A nanobody against a DUF1488 domain protein: mutations at the interface, step by step

The target is a DUF1488 domain-containing protein from Burkholderiaceae, and the sequence used here may be only one domain of it. DUF marks a domain of unknown function.

Target sequence: MQINFPKEVPEYSGRELTLAFPAMVDGERVECMITAEALEDHFGAASPRIEDMLGAFSTHRERIEAATRRLLSETGAQCVVLRSGYVRFYEANWRA

The site is built mostly from two helical stretches, one around Arg70 to Thr75 and the other from Gly85 to Trp94, with strand residues Val80 and Val81 and a few loop residues nearby. It mixes greasy and aromatic surface (Leu71, Tyr86, Phe89, Trp94) with charge: Arg70, Arg83 and Arg88 are positive, Glu74 negative.

The binder is a nanobody, numbered sequentially along its chain. All poses and all verdicts on binding here are computed by structure prediction; nothing has been measured.

Starting binder sequence: QVQLVESGGGLVQPGGSLRLSCAASGSISPYIVMGWYRQAPGKQRELVAHIFIRGGANYADSVKGRFTISRDNAKNTVYLQMNSLKPEDTAVYYCNEFDLDDGDPDDPDYDGYQSWGQGTQVTVSS

Co-folded model of the target and the binder:
């Protein structure tokens, strides 16, 4: 399974309080999302406001993408949401 | 509602082998992680191994190289092959599953989904 992340600006959703960003999985575009709670809990976002979420994402993009790569690899899902619980699991068990 | 049924425990001599099985009765989800914990008398329950839907696995340091977790998704069953058993492996072994979205069940603040089997005794004695 080959996974890479296009360097696009994430799309904000005020309804869902997520940032959406793409991954390419074996040449197919997959939608990935990260919740405001995950950004606040693990990546330094001060609030769920768009500027705080985008700032946290931009600052920690590599860490977010690493956690996302592992989630895609272990689940094989065609759409994933990085929630605070998963990021906590990843940090404790897989971050080297 | 989900039931986990363990089998395969027993008494073996040091250096021996056992294979534990855990059959799950629920639907398979790619976010459900299955695994084994163990609890020796007077000790806290500890992680032995996790296995994910696609076969990725994590092991406690104390069992790396000796234990192998595997799964058969068609049977919704997880196995623990235990080789080179030592007296310190003596414990009740529990099958477990949790939802990856809920976080790390070993976190003291964990409040997410978990399901446990009743346990199977493994005794390693001369």
């Amino acid at each position: 399974m080959q996974i890479n992340f296009p360097k696009e600006v994430p799309e904000y959703s005020g309804r869902e309080l997520t940032l959406a960003f793409p991954a390419m999985v074996d040449g197919e575009r997959v939608e990935c999302m990260i919740t405001a709670e995950a950004l606040e809990d693990h990546f330094g976002a001060a609030s769920p406001r768009i500027e705080d979420m985008l700032g946290a994402f931009s600052t920690h993009r590599e860490r977010i993408e690493a956690a996302t790569r592992r989630l895609l690899s272990e689940t094989g899902a065609q759409c994933v949401v990085l929630r605070s619980g998963y990021v906590r699991f990843y940090e404790a068990n897989w971050r080297a | 509602q989900v039931q986990l049924v363990e089998s395969g425990g027993g008494l073996v001599q040091p250096g021996g082998s056992l294979r534990l099985s855990c059959a799950a009765s629920g639907s398979i989800s790619p976010y459900i992680v299955m695994g084994w914990y163990r609890q020796a008398p007077g000790k806290q329950r500890e992680l032995v191994a996790h296995i994910f839907i696609r076969g990725g696995a994590n092991y406690a340091d104390s069992v790396k190289g000796r234990f192998t977790i595997s799964r058969d998704n068609a049977k919704n069953t997880v196995y623990l092959q235990m080789n080179s058993l030592k007296p310190e492996d003596t414990a009740v072994y529990y099958c477990n599953e949790f939802d990856l979205d809920d976080g790390d069940p070993d976190d003291p603040d964990y409040d997410g989904y978990q399901s446990w089997g009743q346990g199977t005794q493994v005794t390693v004695s001369s």

In the starting model, the binder's first loop places Pro30 and Tyr31 on the target's Thr75. The second loop sets His50 on Phe89, Phe52 among Glu74, Phe89 and Trp94, Ile53 on Thr75, Arg54 on Glu74 and Thr75, and Asn58 on Trp94. The third loop brings Phe98 and Leu100 to Phe89, Asp101 to Arg83, Asp104 to Phe89 and Asn93, and Asp107 to Arg88. This design is the first current lead.

Step 1 puts tryptophan in place of Asn58 and methionine in place of Phe98. Predicted affinity is lower, and the lead stays. In the lead, Asn58 packs on the target's Trp94 and hydrogen-bonds to it, while Phe98 lies on Phe89. The pair yields no pose firm enough to read new contacts from. One plausible cost is the amide of Asn58, which tryptophan cannot replace.

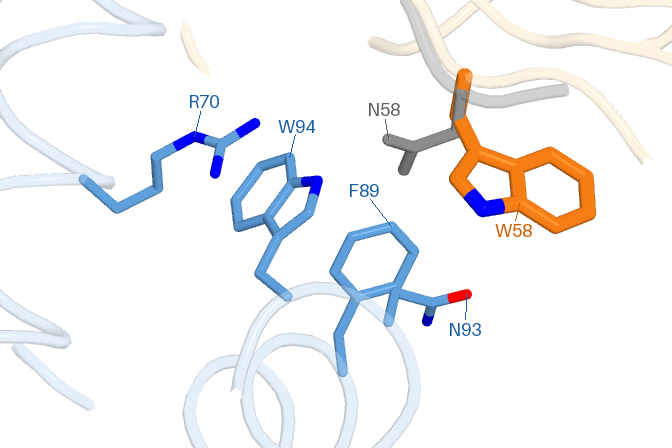
Tryptophan (orange) in place of the binder's Asn58 (gray), laid onto the earlier design's pose, with target residues Arg70, Phe89, Asn93 and Trp94 in blue. In every panel, a dashed line is a polar contact in that particular model; the text goes by what most predictions agree on, which may be fewer bonds.

Step 2 puts alanine in place of Asn58 and isoleucine in place of Asp107. The pair comes out behind in the prediction, so the lead is unchanged. Asp107 forms a salt bridge with the target's Arg88, and isoleucine has no charge to offer in return, which probably hurts. Alanine also gives up the amide at 58. The model's placement is too uncertain to show what replaces these contacts.

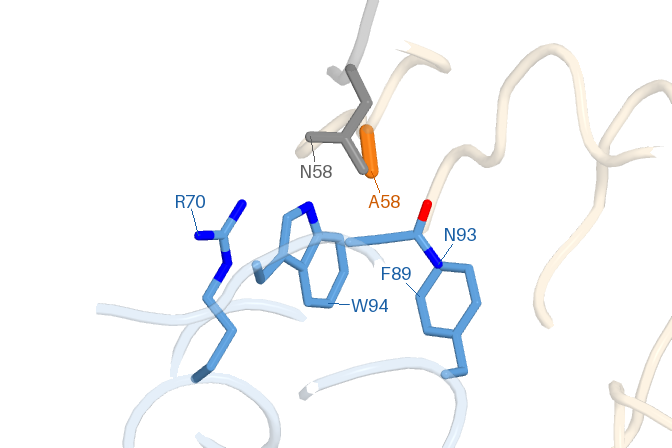
Alanine in place of the binder's Asn58, with target residues Arg70, Phe89, Asn93 and Trp94.

Step 3 puts phenylalanine in place of Tyr31 and valine in place of Leu100. Predicted affinity is higher, and this double mutant becomes the current lead. Tyr31 packs on Thr75 alone; Phe31 reaches Leu71 as well. Val100 keeps its predecessor's contacts with Tyr86 and Phe89, and the backbone of Gly56 gains a hydrogen bond to Glu74. Losing a polar hydroxyl beside Leu71 may help, though the two mutations are not separated.

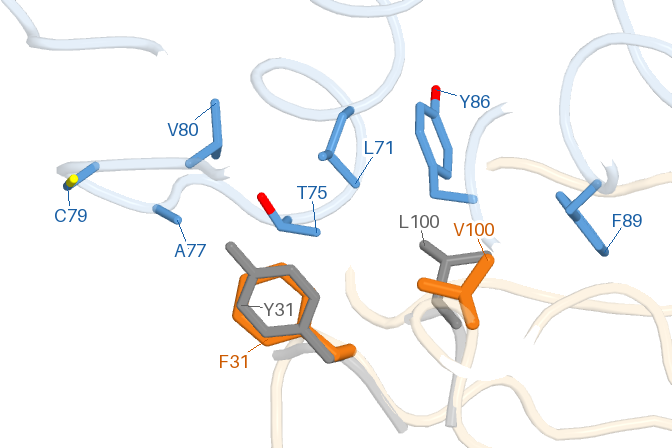
Phenylalanine in place of the binder's Tyr31 and valine in place of Leu100, with target residues Leu71, Thr75, Ala77, Cys79, Val80, Tyr86 and Phe89.

Step 4 puts glutamine in place of Ile53 and tyrosine in place of Val100. In the prediction it falls far behind, and the lead holds. Ile53 makes only light contact with Glu74 and Thr75, whereas Val100 sits against Tyr86 and Phe89. Tyrosine is much larger than valine and may not fit there. No reliable pose emerges to confirm it.

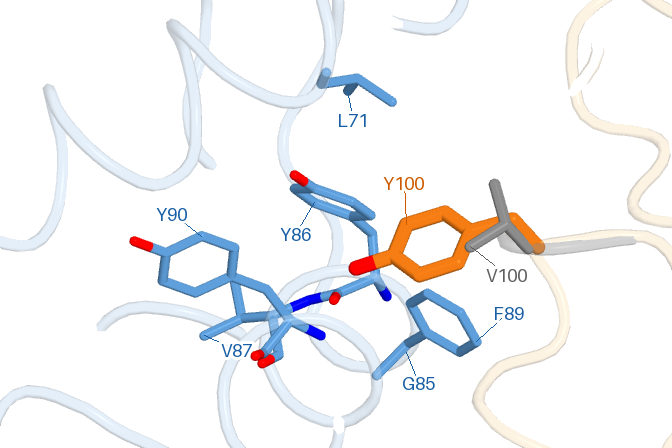
Tyrosine in place of the binder's Val100, laid onto the earlier design's pose, with target residues Leu71, Gly85, Tyr86, Val87, Phe89 and Tyr90.

Step 5 puts glutamate in place of Pro30 and tryptophan in place of Gly103. Predicted affinity is much lower; the lead stays. Pro30 packs on Thr75, and Gly103 lightly grazes Gly85 and Phe89. Swapping the smallest residue for the largest probably crowds that spot, but the new arrangement is not predicted with confidence.

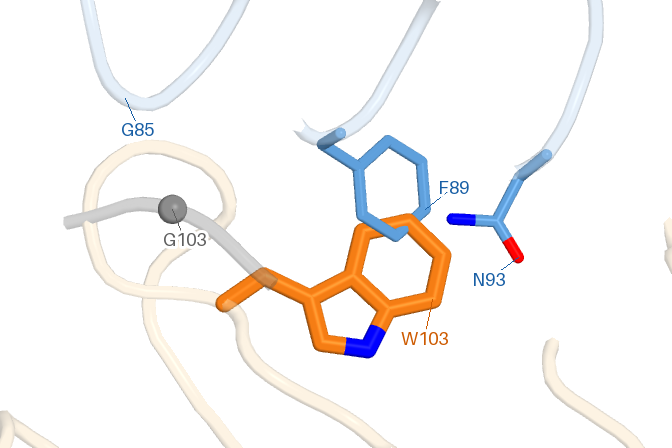
Tryptophan in place of the binder's Gly103, laid onto the earlier design's pose, with target residues Gly85, Phe89 and Asn93.

Step 6 puts tyrosine in place of Phe52 and asparagine in place of Asp104. The result is far behind the lead, which is kept. Phe52 packs on Glu74, Phe89 and Trp94; Asp104 packs on Phe89 and hydrogen-bonds to Asn93. Tyrosine adds a polar hydroxyl to a ring set among aromatic neighbors, a possible penalty. With no dependable pose, the share of each mutation remains open.

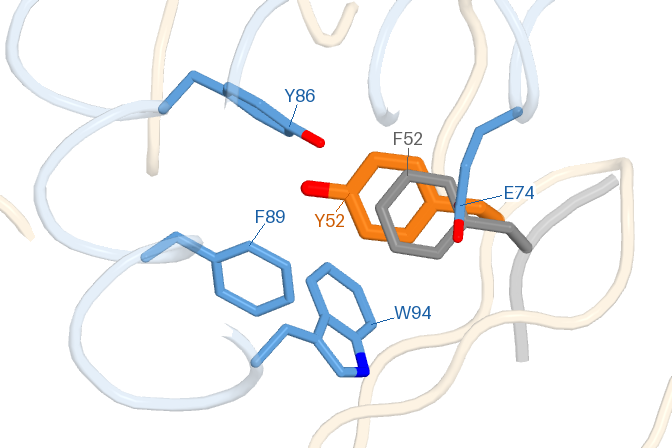
Tyrosine in place of the binder's Phe52, with target residues Glu74, Tyr86, Phe89 and Trp94.

Step 7 puts glutamine in place of Gly56 and leucine in place of Val100. Predicted affinity drops a long way, and the lead is retained. The backbone of Gly56 hydrogen-bonds to Glu74, and Val100 packs on Tyr86 and Phe89. Leucine restores the starting residue at 100, so its extra bulk is one candidate cause; glutamine at 56 is another. The pose is too unsure to choose between them.

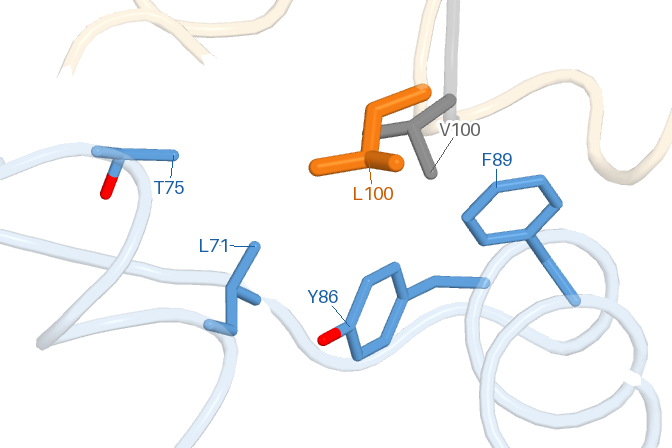
Leucine in place of the binder's Val100, with target residues Leu71, Thr75, Tyr86 and Phe89.

Step 8 puts leucine in place of Phe52 and histidine in place of Asn58. This comes out far behind, and the lead does not change. Both positions meet Trp94 in the lead, Phe52 by packing and Asn58 by packing plus a hydrogen bond. Histidine, like tryptophan and alanine before it, lacks the amide of asparagine, which may matter. The contacts of the new pair cannot be read reliably.

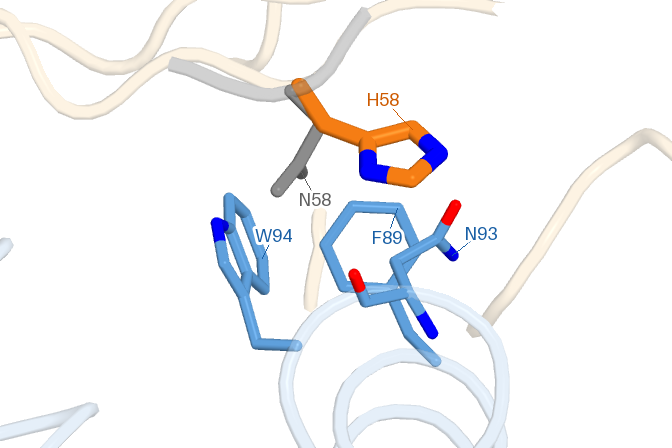
Histidine in place of the binder's Asn58, with target residues Phe89, Asn93 and Trp94.

Step 9 puts methionine in place of Phe52 and glutamate in place of Asp101. The pair comes out ahead in the prediction and becomes the current lead. Met52 keeps Glu74 and Trp94 but leaves Phe89. Residue 101, previously in light contact with Val81, Arg83, Gly85 and Tyr86, now pairs backbone to backbone with Tyr86. Phe31 also gains Val80, while Asn58 no longer packs on Trp94, nor Val100 on Tyr86. Methionine's flexibility may help it settle, but the contacts do not show which mutation matters.

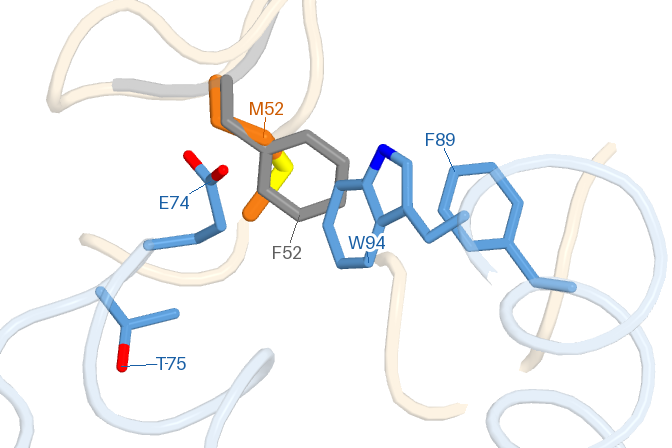
Methionine in place of the binder's Phe52, with target residues Glu74, Thr75, Phe89 and Trp94.

Step 10 puts serine in place of Asp102 and alanine in place of Gly103. Predicted affinity is far lower, so the lead remains. Both original residues touch the target only lightly, around Gly85 and Tyr86, with Asp102 also near Arg83. Glycine allows backbone shapes that other residues resist, so even alanine may disturb the loop. There is no trustworthy pose to test this.

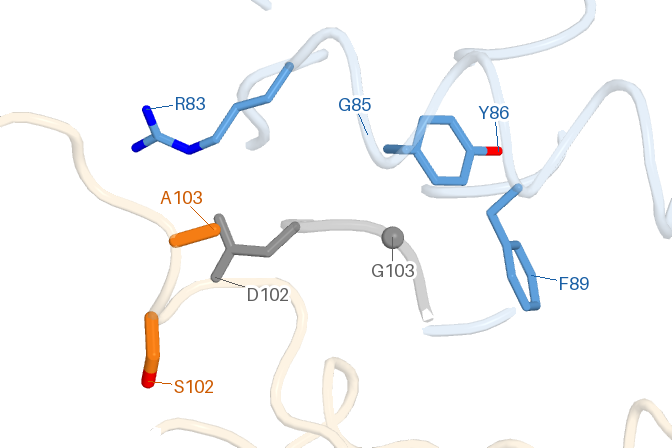
Alanine in place of the binder's Gly103 and serine in place of Asp102, laid onto the earlier design's pose, with target residues Arg83, Gly85, Tyr86 and Phe89.

Step 11 puts methionine in place of Phe98 and phenylalanine in place of Asp102. The double mutant lands far behind, leaving the lead as it is. Phe98 packs on the target's Phe89, and methionine gives up that pairing of aromatic rings, a likely loss. What phenylalanine does near Arg83 is unclear, since the model commits to no pose.

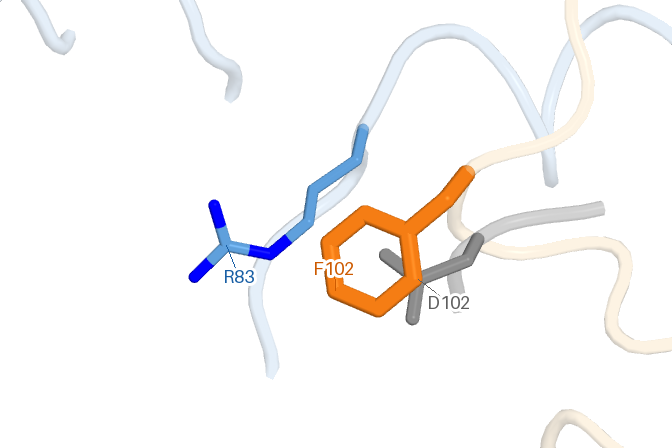
Phenylalanine in place of the binder's Asp102, with target residue Arg83.

Step 12 puts arginine in place of Gly56 and tyrosine in place of Asp102. Predicted affinity is higher, and this becomes the current lead. Arg56 packs on Glu74 and forms a salt bridge with it, a good match of charges despite Arg70 nearby. Tyr102 packs on Arg83, which Asp102 only brushed. Asn58 loses its hydrogen bond to Trp94 and its packing on Asn93, so those contacts are not indispensable. The credit cannot be divided between the two mutations.

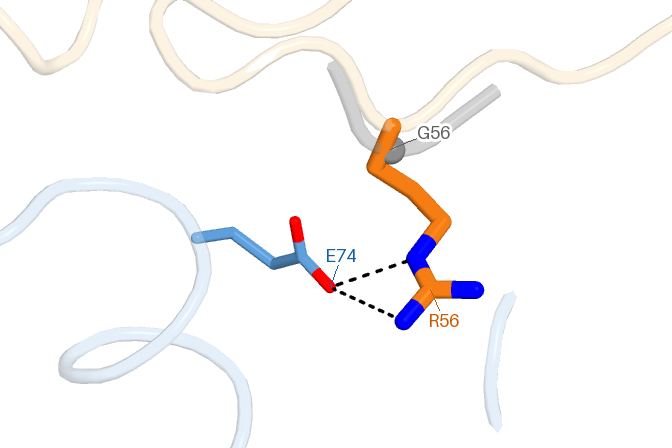
Arginine in place of the binder's Gly56, with target residue Glu74.

Step 13 puts alanine in place of Pro30 and leucine in place of Val100. The prediction places it behind the lead, which stays. Ala30 still packs on Thr75. Leu100 touches more than valine did, adding Leu71, Tyr86 and Trp94 to Phe89, and the side chain of Glu101 hydrogen-bonds to the backbone of Val81. Against that, Met52 loses Glu74 and Phe98 loses Phe89. The contact changes alone do not explain the result.

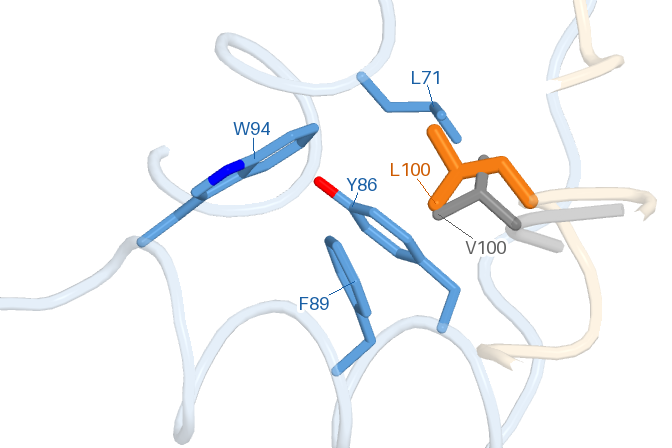
Leucine in place of the binder's Val100, with target residues Leu71, Tyr86, Phe89 and Trp94.

Step 14 puts glycine in place of Arg56 and leucine in place of Val100. It comes out far behind, and the lead is kept. Glycine retains only a backbone hydrogen bond to Glu74; the loss of the salt bridge probably costs something. Leu100 adds Tyr86, Val33 reaches Phe89, and Asp104 trades Phe89 for a salt bridge with Arg88. Glu101 shifts its backbone bond from Tyr86 to Arg83, while Tyr102 leaves Arg83.

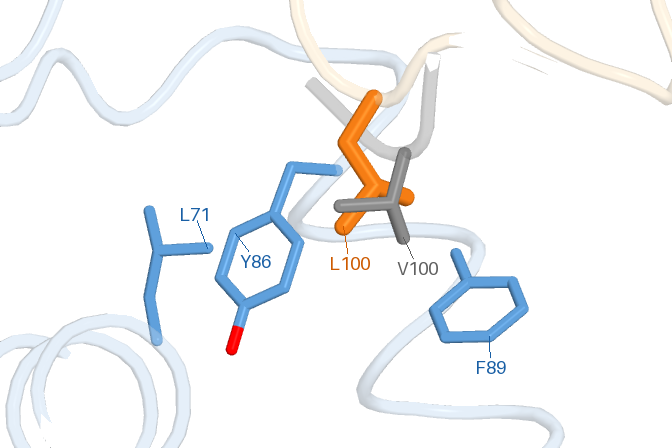
Leucine in place of the binder's Val100, with target residues Leu71, Tyr86 and Phe89.

Step 15 puts leucine in place of Val100 and asparagine in place of Asp104. Predicted affinity is lower, with no change of lead. Leu100 gains Leu71 and Tyr86, Asn104 still packs on Phe89, and Met52 now reaches Phe89 too. Glu101 swaps its backbone pairing with Tyr86 for a side-chain bond to the backbone of Val81, and Phe98 leaves Phe89. The gains and losses do not settle the cause.

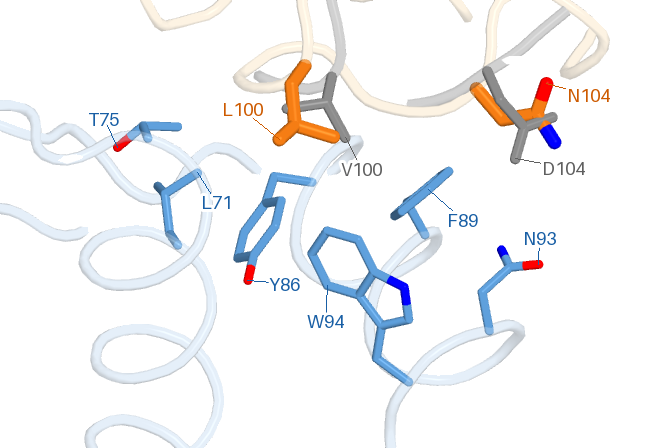
Leucine in place of the binder's Val100 and asparagine in place of Asp104, with target residues Leu71, Thr75, Tyr86, Phe89, Asn93 and Trp94.

Step 16 puts leucine in place of Val100 and leucine in place of Asp109. It, too, ranks behind the lead in the prediction. Leu100 again spreads over Leu71, Tyr86, Phe89 and Trp94, Glu101 bonds to the backbone of Val81, and Tyr102 gains a hydrogen bond to Arg83. Met52 loses Glu74. Asp109 only skims Arg88, and Leu109 has no steady contact; removing a negative charge near that arginine may be unfavorable.

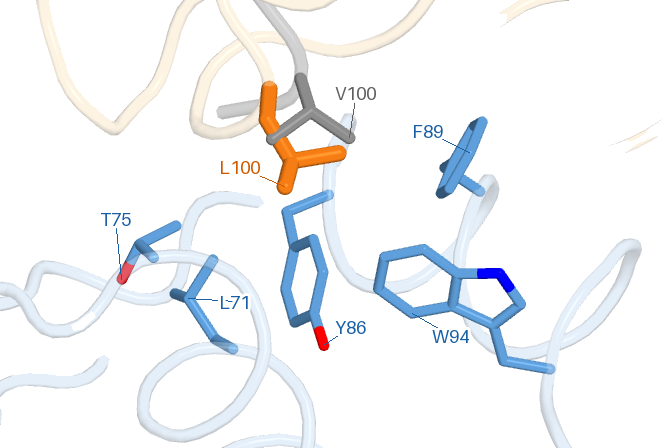
Leucine in place of the binder's Val100, with target residues Leu71, Thr75, Tyr86, Phe89 and Trp94.

The best design overall is therefore the lead set at step 12. It carries Phe31, Met52, Arg56, Val100, Glu101 and Tyr102, and its predicted affinity is much higher than that of the starting binder.

Final binder sequence: QVQLVESGGGLVQPGGSLRLSCAASGSISPFIVMGWYRQAPGKQRELVAHIMIRGRANYADSVKGRFTISRDNAKNTVYLQMNSLKPEDTAVYYCNEFDVEYGDPDDPDYDGYQSWGQGTQVTVSS

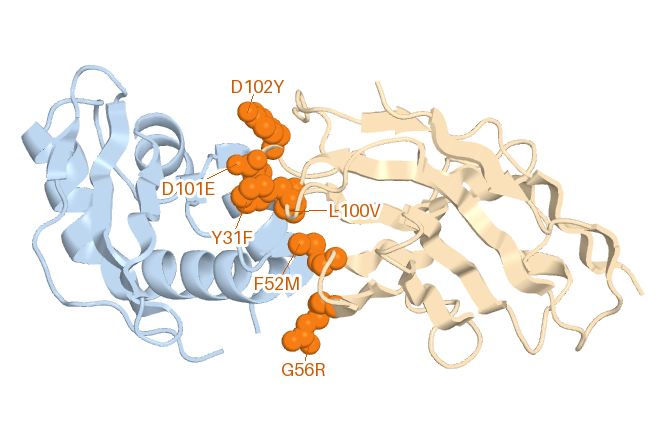
The whole final complex, with the target in pale blue, the binder in pale orange, and the side chains that differ from the start as orange spheres.

The predictions favor a binder that matches both the greasy and the charged parts of this site. At 31, a phenylalanine suits Leu71, Thr75, Ala77 and Val80. At 98, an aromatic ring against Phe89 looks worth keeping, since both designs with methionine there fall behind. At 100, a small hydrophobic side chain is favored: tyrosine and leucine both trail valine. Leucine does so even when it makes more contacts, a reminder that contact number is a poor guide, though it is never tried alone after step 3. At 52, methionine is the best supported choice, with tyrosine and leucine behind in their pairings.

For charge, the predictions favor arginine at 56 facing Glu74 and aspartate at 107 facing Arg88. Aspartate at 104 also seems better left alone. Tyrosine at 102 goes with a gain beside Arg83, while serine and phenylalanine there do not, each in different company. Arg54, which packs on Glu74 and Thr75 and bonds to the backbone of Ser73, and His50 on Phe89 are never varied, so their value rests on contacts alone.

What to avoid, on this evidence, is any side chain at Gly103, loss of the negative charge at 107, and replacement of Asn58 or Pro30 without good reason. Most of these lessons come from paired mutations, so single changes would be the clearest next check.